Antibody substitutions against the cation-independent mannose-6-phosphate receptor

The target was a segment of the bovine cation-independent mannose-6-phosphate receptor (residues unprefixed): LLCGVSDGKQRFDLSALARHSELEQNWEAVDGSQREAEKKHFFINICHRVLQTGQARGCPEDAAVCAVDKNGSKNLGRFISSPTREKGNIQLSYSDGDECGGGQKIITNITLMCKPGDLESAPVLTTSRADGCFYEFEWRTAAACVL

The starting antibody Fv (heavy chain H:, light chain L:, each numbered sequentially) was: VH: QVQLVQSGAEVKKPGASVKVSCKAFGYTFTDYYLHWVRQAPGQGLEWVGWINPNSGGTRYAQKFQGRVTMTRDTSISTAYMELSRLRSDDTAVYYCAREPWYTYGFFDYWGQGTMVTVSS VL: DIQMTQSPSSVSASVGDRVTIACRASQSIRSYLNWYQQRPGKAPQLLIYAASSLQSGVPSRFSGSGSGTDFTLTINSLQPEDFATYYCQQSYRIPYTFGGGTKLEIK

Predicted structure:
């Protein structure tokens, strides 16, 4: 598996967003449309499983995205595919998450968009499908810029 | 008023199993993790594991993996810890304790403890 | 696993004294450090969570400080009811682990 993509002329490397050490923190997003007691918190890593520390300490071991709410923690997808180029952006698709009904497993897509000079931004939840089987995040970051 | 009430003391022989109960009062049982912590006589505290009463999901300390089973019955707000293949060094007071979800992982209320004695 | 080292293992003190108890983690646990008091024959009771936050109903003479690997519980103006054993506990990662305890005795 690669943490980047190349199209022969342009090279992209997402490894600056990867979190490997327990001294670091997962990237986070919140579904702010919920009441405080019902809020779903998302812990996200790039090209790596989430760190099972702090508020993510109960996350499944192999999740690359983990959702936590009062019902527990769920695997929203594993890092088992390399990033791809999608319409000028980079897409990272995490698949083979927890079962979510009808024999389906949760998939999470992250679309990374170049924003020069910004490595401290955060992913933003853009889609949470009502069946609980599909999530999308968008992320404007310098890490998505050409090398 | 929040309260956790545990089953009574147990005396067991090596090789047997024990099942301790912890009944919750005064709060929504499924909104809190329920942990088990033990304390051998004159010794410190040792985490055994947790159960999420809503999902039934569990995590155990590695030294108990394969010997401990944590379950719950949400209809009576009761958690259970079963420890099998008992040995003399399992002699301890076993506590249940609750942890509010999405916090710094503290135990705000504890049961009174259940003494389990393992002797020949 | 994260090792929690408490010191001292025991301390003798008088009513009115200031007592400090140290707790060290084998790796950074940020502020995921909790303190408990256990009186003889009783279950532990939460004193401080998140390194420095005082639990409701706990007297203000108790305070906690620290982050990362080094933490301190302080009792100002010790009272007779404070003679007990104190434990630190990390909740940064599973399994949760406790310090070995500090027994506080009347001098």
């Amino acid at each position: 598996l690669l943490c980047g993509v190349s199209d022969g002329k342009q090279r992209f490397d997402l490894s600056a967003l990867a979190r490997h050490s327990e001294l670091e923190q997962n990237w986070e997003a919140v579904d702010g449309s919920q009441r405080e007691a019902e809020k779903k918190h998302f812990f996200i890593n790039i090209c790596h499983r989430v760190l099972q520390t702090g508020q993510a300490r109960g996350c499944p071991e192999d999740a690359a995205v983990c959702a936590v709410d009062k019902n527990g923690s769920k695997n929203l997808g594993r890092f088992i595919s390399s990033p791809t180029r999608e319409k000028g952006n980079i897409q990272l698709s995490y698949s083979d998450g927890d079962e979510c009904g009808g024999g389906q497993k949760i998939i999470t897509n992250i679309t990374l968009m170049c924003k020069p000079g910004d490595l401290e931004s955060a992913p933003v939840l853009t889609t949470s499908r009502a069946d609980g089987c599909f999530y999308e995040f968008e992320w404007r970051t310098a890490a998505a810029c050409v090398l | 008023q929040v309260q956790l009430v545990q089953s009574g003391a147990e005396v067991k022989k090596p090789g047997a199993s024990v099942k301790v109960s912890c009944k919750a009062f005064g709060y929504t049982f499924t909104d809190y993790y329920l942990h088990w912590v033990r304390q051998a006589p004159g010794q410190g505290l040792e985490w055994v594991g947790w159960i999420n009463p809503n999902s039934g999901g569990t995590r155990y300390a590695q030294k108990f993996q394969g010997r401990v089973t944590m379950t719950r019955d949400t209809s009576i707000s009761t958690a259970y810890m079963e420890l099998s293949r008992l040995r003399s060094d399992d002699t301890a007071v076993y506590y249940c304790a609750r942890e509010p979800w999405y916090t710094y992982g503290f135990f705000d209320y504890w049961g009174q403890g259940t003494m389990v004695t393992v002797s020949s | 696993d994260i090792q929690m080292t408490q010191s001292p293992s025991s301390v003798s003190a008088s009513v009115g004294d200031r007592v400090t108890i140290a707790c060290r983690a084998s790796q950074s646990i940020r502020s995921y450090l909790n303190w408990y008091q256990q009186r003889p024959g009783k279950a532990p009771q939460l004193l401080i969570y998140a390194a420095s936050s005082l639990q409701s109903g706990v007297p203000s003479r108790f305070s906690g400080s620290g982050s990362g690997t080094d933490f301190t519980l302080t009792i100002n103006s010790l009272q007779p009811e404070d003679f007990a054993t104190y434990y630190c506990q990390q909740s940064y990662r599973i399994p949760y682990t406790f310090g070995g305890g500090t027994k506080l005795e009347i001098k």

All structures and binding effects described here were predicted, and none was measured.

Trial 1. H:W101S, H:Y102S and H:T103S replaced three consecutive CDR-H3 residues. H:Trp101 had rested against His41, Val68, Asp69 and Lys70, H:Tyr102 had contacted His41, Phe43 and Gln55, and the H:Thr103 backbone had hydrogen-bonded to Gln55 and Arg57. Benchmarked against the starting design, the variant ranked far lower for predicted binding and was dropped. It could not be placed reliably on the target. Losing two large aromatic surfaces was the likely cause, although the substitutions were not separated.

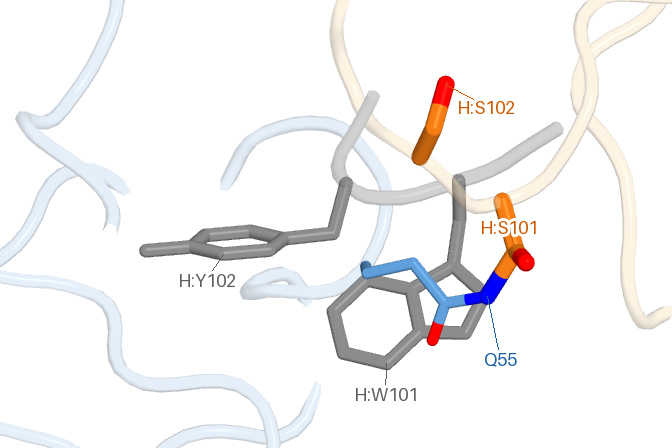
H:W101S and H:Y102S near Gln55, with the old binder laid onto the new pose, old side chains in gray, new ones in orange and the target in blue. In every panel, a dashed line is a polar contact in that particular model; a bond that most other predictions lack is treated as absent in the text.

Trial 2. L:S28W enlarged a CDR-L1 serine that grazed Leu23, while L:R93K replaced a CDR-L3 arginine salt-bridged to Glu22. The variant's predicted binding paralleled the running best, which stood. The tryptophan lay against Glu22 and Leu23, and lysine preserved the salt bridge. Elsewhere one hydrogen bond formed and another broke, suggesting a roughly even exchange.

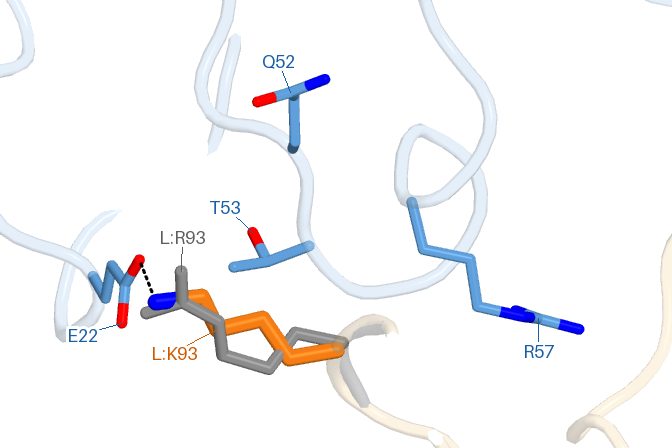
L:R93K with Glu22, Gln52, Thr53 and Arg57.

Trial 3. H:R59D reversed the charge of a CDR-H2 residue that hydrogen-bonded to the backbone of Gly58 and Cys59. Predicted affinity diminished versus the running best, and the arginine stayed. Aspartate made no lasting contact, probably because it was too short and could not donate hydrogen bonds to backbone carbonyls.

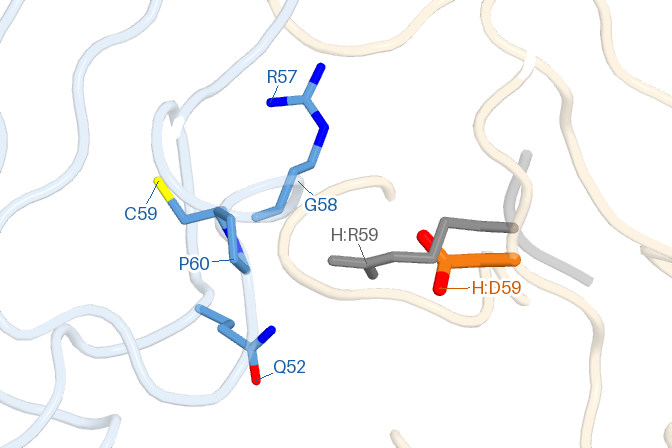
H:R59D with Gln52, Arg57, Gly58, Cys59 and Pro60.

Trial 4. L:R30Y replaced a CDR-L1 arginine that leaned on Gln25. Benchmarked against the running best, the variant ranked lower for predicted binding and was set aside. Tyrosine kept that contact and added a hydrogen bond to the Leu23 backbone, but the salt bridge between H:Asp31 and Lys70 disappeared. The local gain may have come with a poorer fit elsewhere in this background.

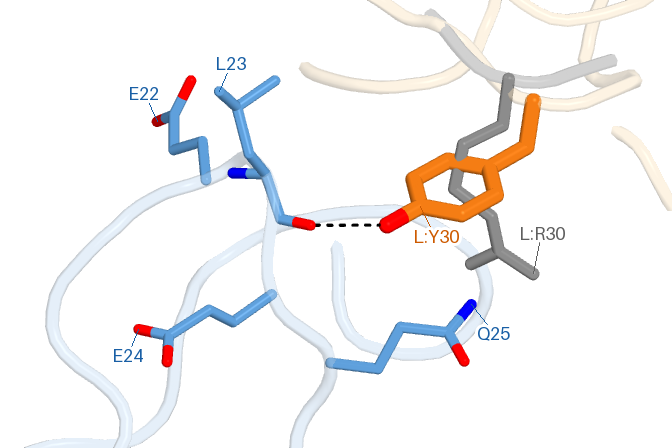
L:R30Y with Glu22, Leu23, Glu24 and Gln25.

Trial 5. L:S28Y and L:R93K changed the serine beside Leu23 and the arginine paired with Glu22. The variant's modelled binding roughly matched the running best, and neither substitution was kept. Tyrosine settled against Leu23, while lysine held the salt bridge and also reached Thr53. The contacts did not explain why these additions brought no clear benefit.

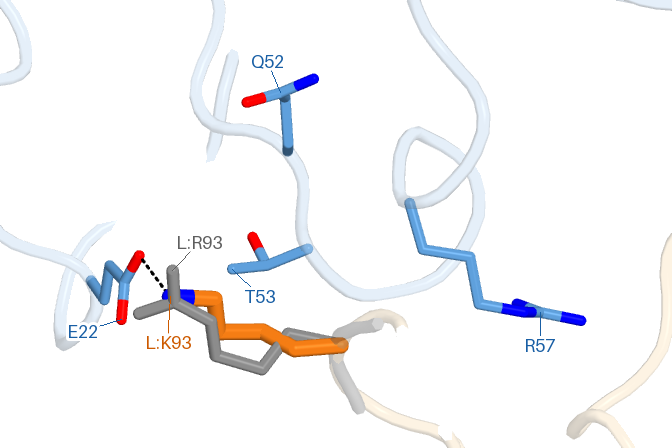
L:R93K beside Glu22, Gln52, Thr53 and Arg57.

Trial 6. H:T103S, L:S28Y and L:R30Y altered the threonine whose backbone bonded to Gln55 and Arg57, the serine near Leu23 and the arginine on Gln25. Predicted affinity improved, and the variant became the running best. H:Ser103 preserved the backbone bonds, L:Tyr28 covered Leu23, and L:Tyr30 made the same contacts as in trial 4. In CDR-H2, H:Asn52 and H:Asn54 shifted their hydrogen bonds from Asn71 to the Lys70 backbone. Since L:R30Y alone had been unfavorable, the gain presumably depended on its companions or on the combination.

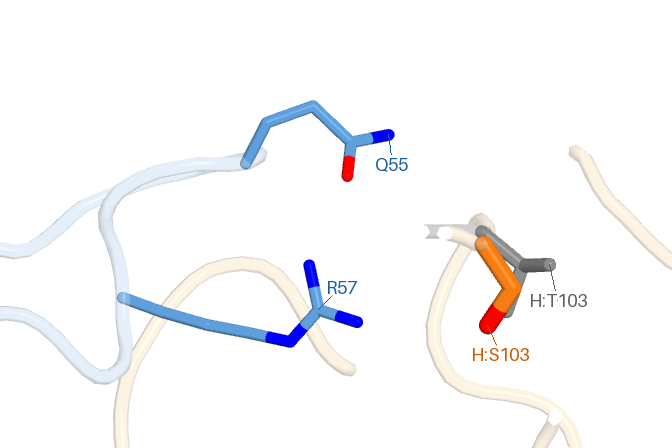
H:T103S with Gln55 and Arg57.

Trial 7. L:Y28W enlarged the ring on Leu23, and L:R93K replaced an arginine that now rested on Thr53. Benchmarked against the running best, the variant ranked slightly higher for predicted binding and was carried forward. Tryptophan stayed on Leu23, lysine formed a salt bridge with Glu22, and L:Gln27 regained a hydrogen bond to that glutamate. Recovering Glu22 may explain the contrast with trial 2, where the salt bridge had already existed.

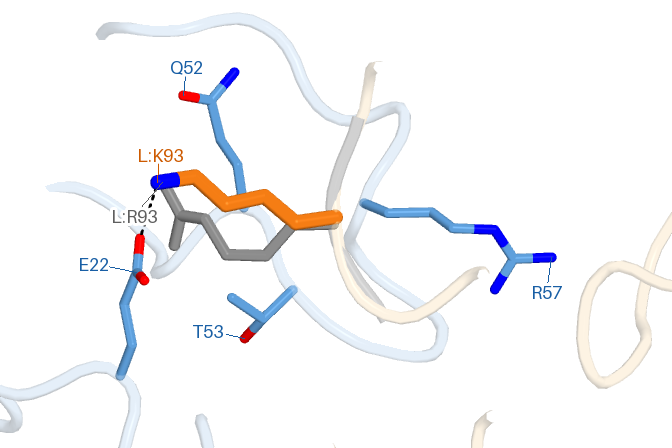
L:R93K near Glu22, Gln52, Thr53 and Arg57.

Trial 8. L:W28Y and L:Y30R changed the rings lying over Leu23 and Gln25, while L:Y92W replaced a CDR-L3 tyrosine that rested on Thr53 and Gly54 and hydrogen-bonded to both and to the Glu22 backbone. The variant's computed binding paralleled the running best, which was retained. L:Tyr28 still met Leu23, and L:Arg30 hydrogen-bonded to Gln25. L:Trp92 lost the bonds to Glu22 and Thr53 but kept the packing and the backbone bond to Gly54, which were perhaps the more important interactions.

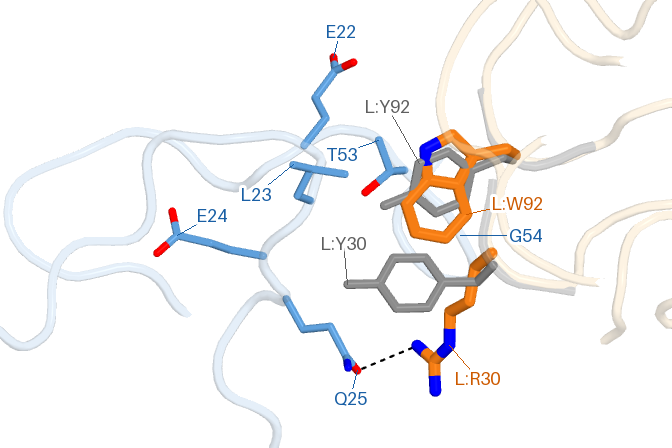
L:Y92W and L:Y30R with Glu22 through Gln25, Thr53 and Gly54.

Trial 9. H:S55K replaced a CDR-H2 serine bonded to the Asn71 backbone, and L:Y92W replaced the tyrosine over Thr53 and Gly54. Predicted affinity was essentially retained from the running best, and the pair was not adopted. Lysine lay against Asn71 without the hydrogen bond, while tryptophan kept most of the tyrosine's contacts. New packing of H:Trp101 and H:Tyr102 against Val68 may have offset the lost bonds.

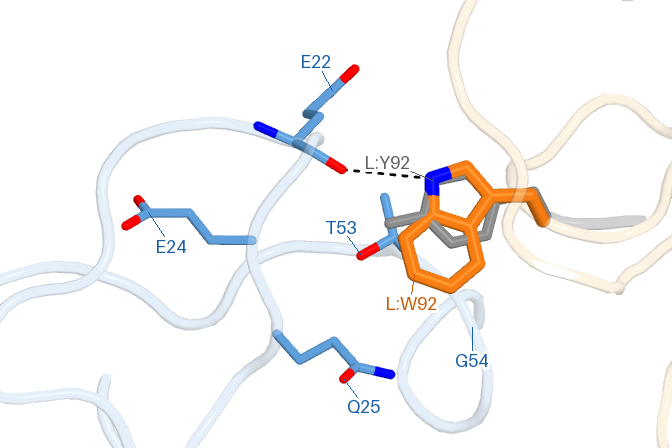
L:Y92W with Glu22, Glu24, Gln25, Thr53 and Gly54.

Trial 10. H:L34M, at a CDR-H1 position without stable target contact, accompanied L:W28Y, L:Y30R and L:Y92W, whose old rings had covered Leu23, Gln25, Thr53 and Gly54. Benchmarked against the running best, the variant ranked about equally for predicted binding and was not kept. Methionine also stayed clear of the target, and the light-chain residues behaved much as in trial 8, suggesting that H:L34M mattered little.

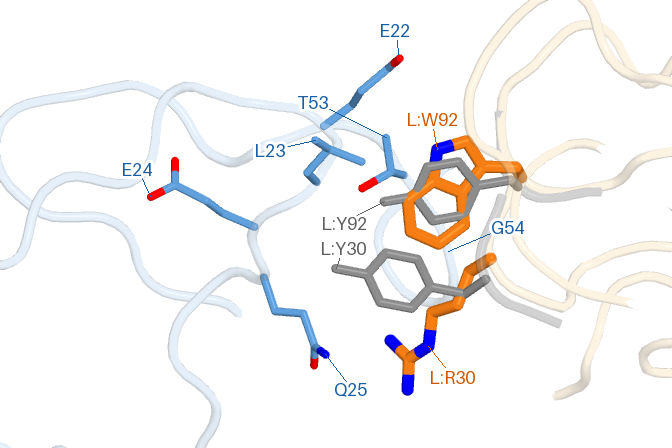
L:Y92W and L:Y30R beside Glu22 through Gln25, Thr53 and Gly54.

Trial 11. L:Y30R replaced the tyrosine on Leu23 and Gln25, and L:Y92W the one on Thr53 and Gly54. The variant's predicted binding was level with the running best, which remained in place. Arginine only brushed Gln25, while tryptophan maintained the packing and the Gly54 backbone bond. Comparison with trial 8 suggested that L:Trp28 and L:Tyr28 served about equally well.

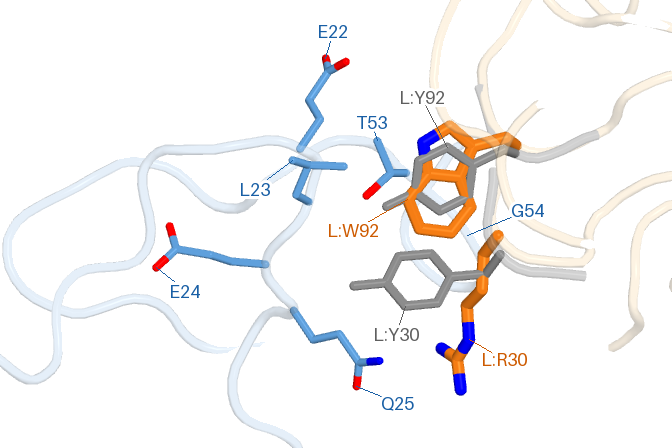
L:Y92W and L:Y30R near Glu22 through Gln25, Thr53 and Gly54.

Trial 12. H:S55K, L:W28Y, L:Y30R and L:Y92W replaced the serine bonded to Asn71 and the three rings facing Leu23, Gln25, Thr53 and Gly54. Predicted affinity improved slightly over the running best, and all four were carried forward. H:Lys55 lay along Asn71, L:Tyr28 met Leu23, L:Arg30 bonded to Gln25, and L:Trp92 covered Thr53 and Gly54. Only H:S55K distinguished this variant from that of trial 8, so lysine seemingly added a little here, although trial 9 had shown no gain in another background.

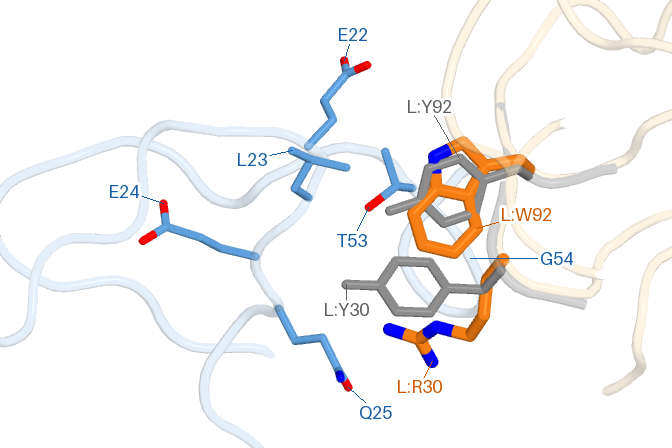
L:Y92W and L:Y30R alongside Glu22 through Gln25, Thr53 and Gly54.

Trial 13. H:E99W replaced the CDR-H3 glutamate that formed a salt bridge with Arg57. In predicted binding, the variant underperformed the running best by a wide margin and was discarded. Tryptophan scarcely reached Arg57, H:Trp50 lost its packing on Gly58, and H:Arg59 lost its hydrogen bond there. The bulky neutral ring probably both deprived Arg57 of its countercharge and disturbed the neighboring fit.

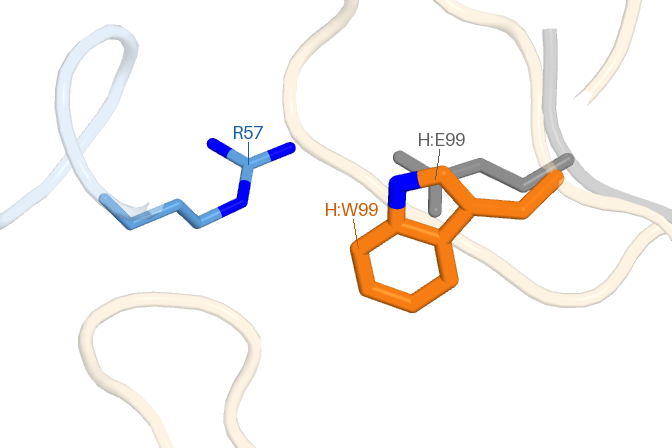
H:E99W with Arg57.

Trial 14. H:Y33V, H:W101Y and L:Y28S shrank a CDR-H1 tyrosine that skimmed Gly72, the tryptophan on His41, Asp69 and Lys70, and the tyrosine on Leu23. Predicted affinity diminished versus the running best, and none was kept. H:Val33 made no stable contact, and L:Ser28 hardly reached Leu23. H:Tyr101 hydrogen-bonded to the Lys39 and Lys70 backbones but left His41. Reduced aromatic packing plausibly outweighed the new bonds, though no single substitution could be blamed.

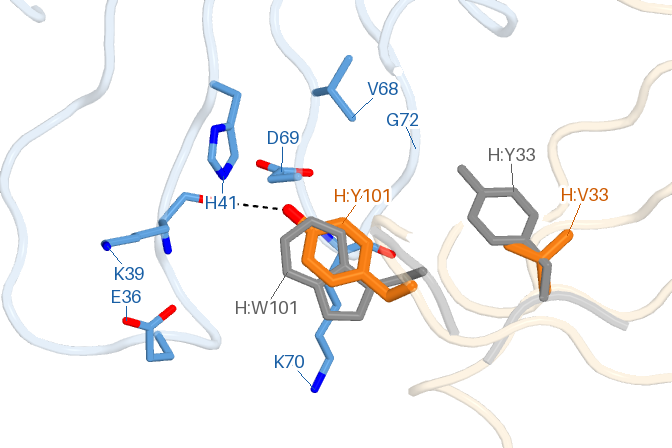
H:W101Y and H:Y33V with Glu36, Lys39, His41, Val68, Asp69, Lys70 and Gly72.

The best design overall came from trial 12 and ranked far above the start for predicted binding. It carried H:S55K, H:T103S, L:S28Y, L:Y92W and L:R93K: VH: QVQLVQSGAEVKKPGASVKVSCKAFGYTFTDYYLHWVRQAPGQGLEWVGWINPNKGGTRYAQKFQGRVTMTRDTSISTAYMELSRLRSDDTAVYYCAREPWYSYGFFDYWGQGTMVTVSS VL: DIQMTQSPSSVSASVGDRVTIACRASQYIRSYLNWYQQRPGKAPQLLIYAASSLQSGVPSRFSGSGSGTDFTLTINSLQPEDFATYYCQQSWKIPYTFGGGTKLEIK

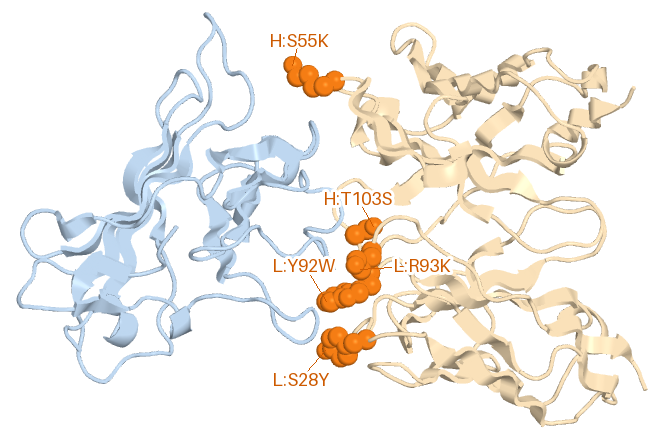
The final complex, with the target in pale blue, the binder in pale orange and side chains that differ from the start as orange spheres.

The predictions favored a binder organized around Arg57 and its loop. An acid at H:99 paired with that arginine, supported by L:Tyr96 and the backbones of L:Ser91 and H:Ser103. A long hydrogen-bond donor at H:59 held Gly58 and Cys59, while large aromatics at H:101 and H:102 covered His41, Gln55 and Val68 through Lys70.

Around this core, the favored combination placed an aromatic at L:28 against Leu23, tyrosine or tryptophan at L:92 over Thr53 and Gly54, and a positive charge at L:93 beside Glu22. Preferences at L:30 and H:55 appeared to depend on the accompanying residues, and extra contacts alone did not ensure better predicted binding. The changes to avoid were stripping the CDR-H3 aromatics, making H:59 acidic and replacing the acid at H:99 with a bulky neutral ring.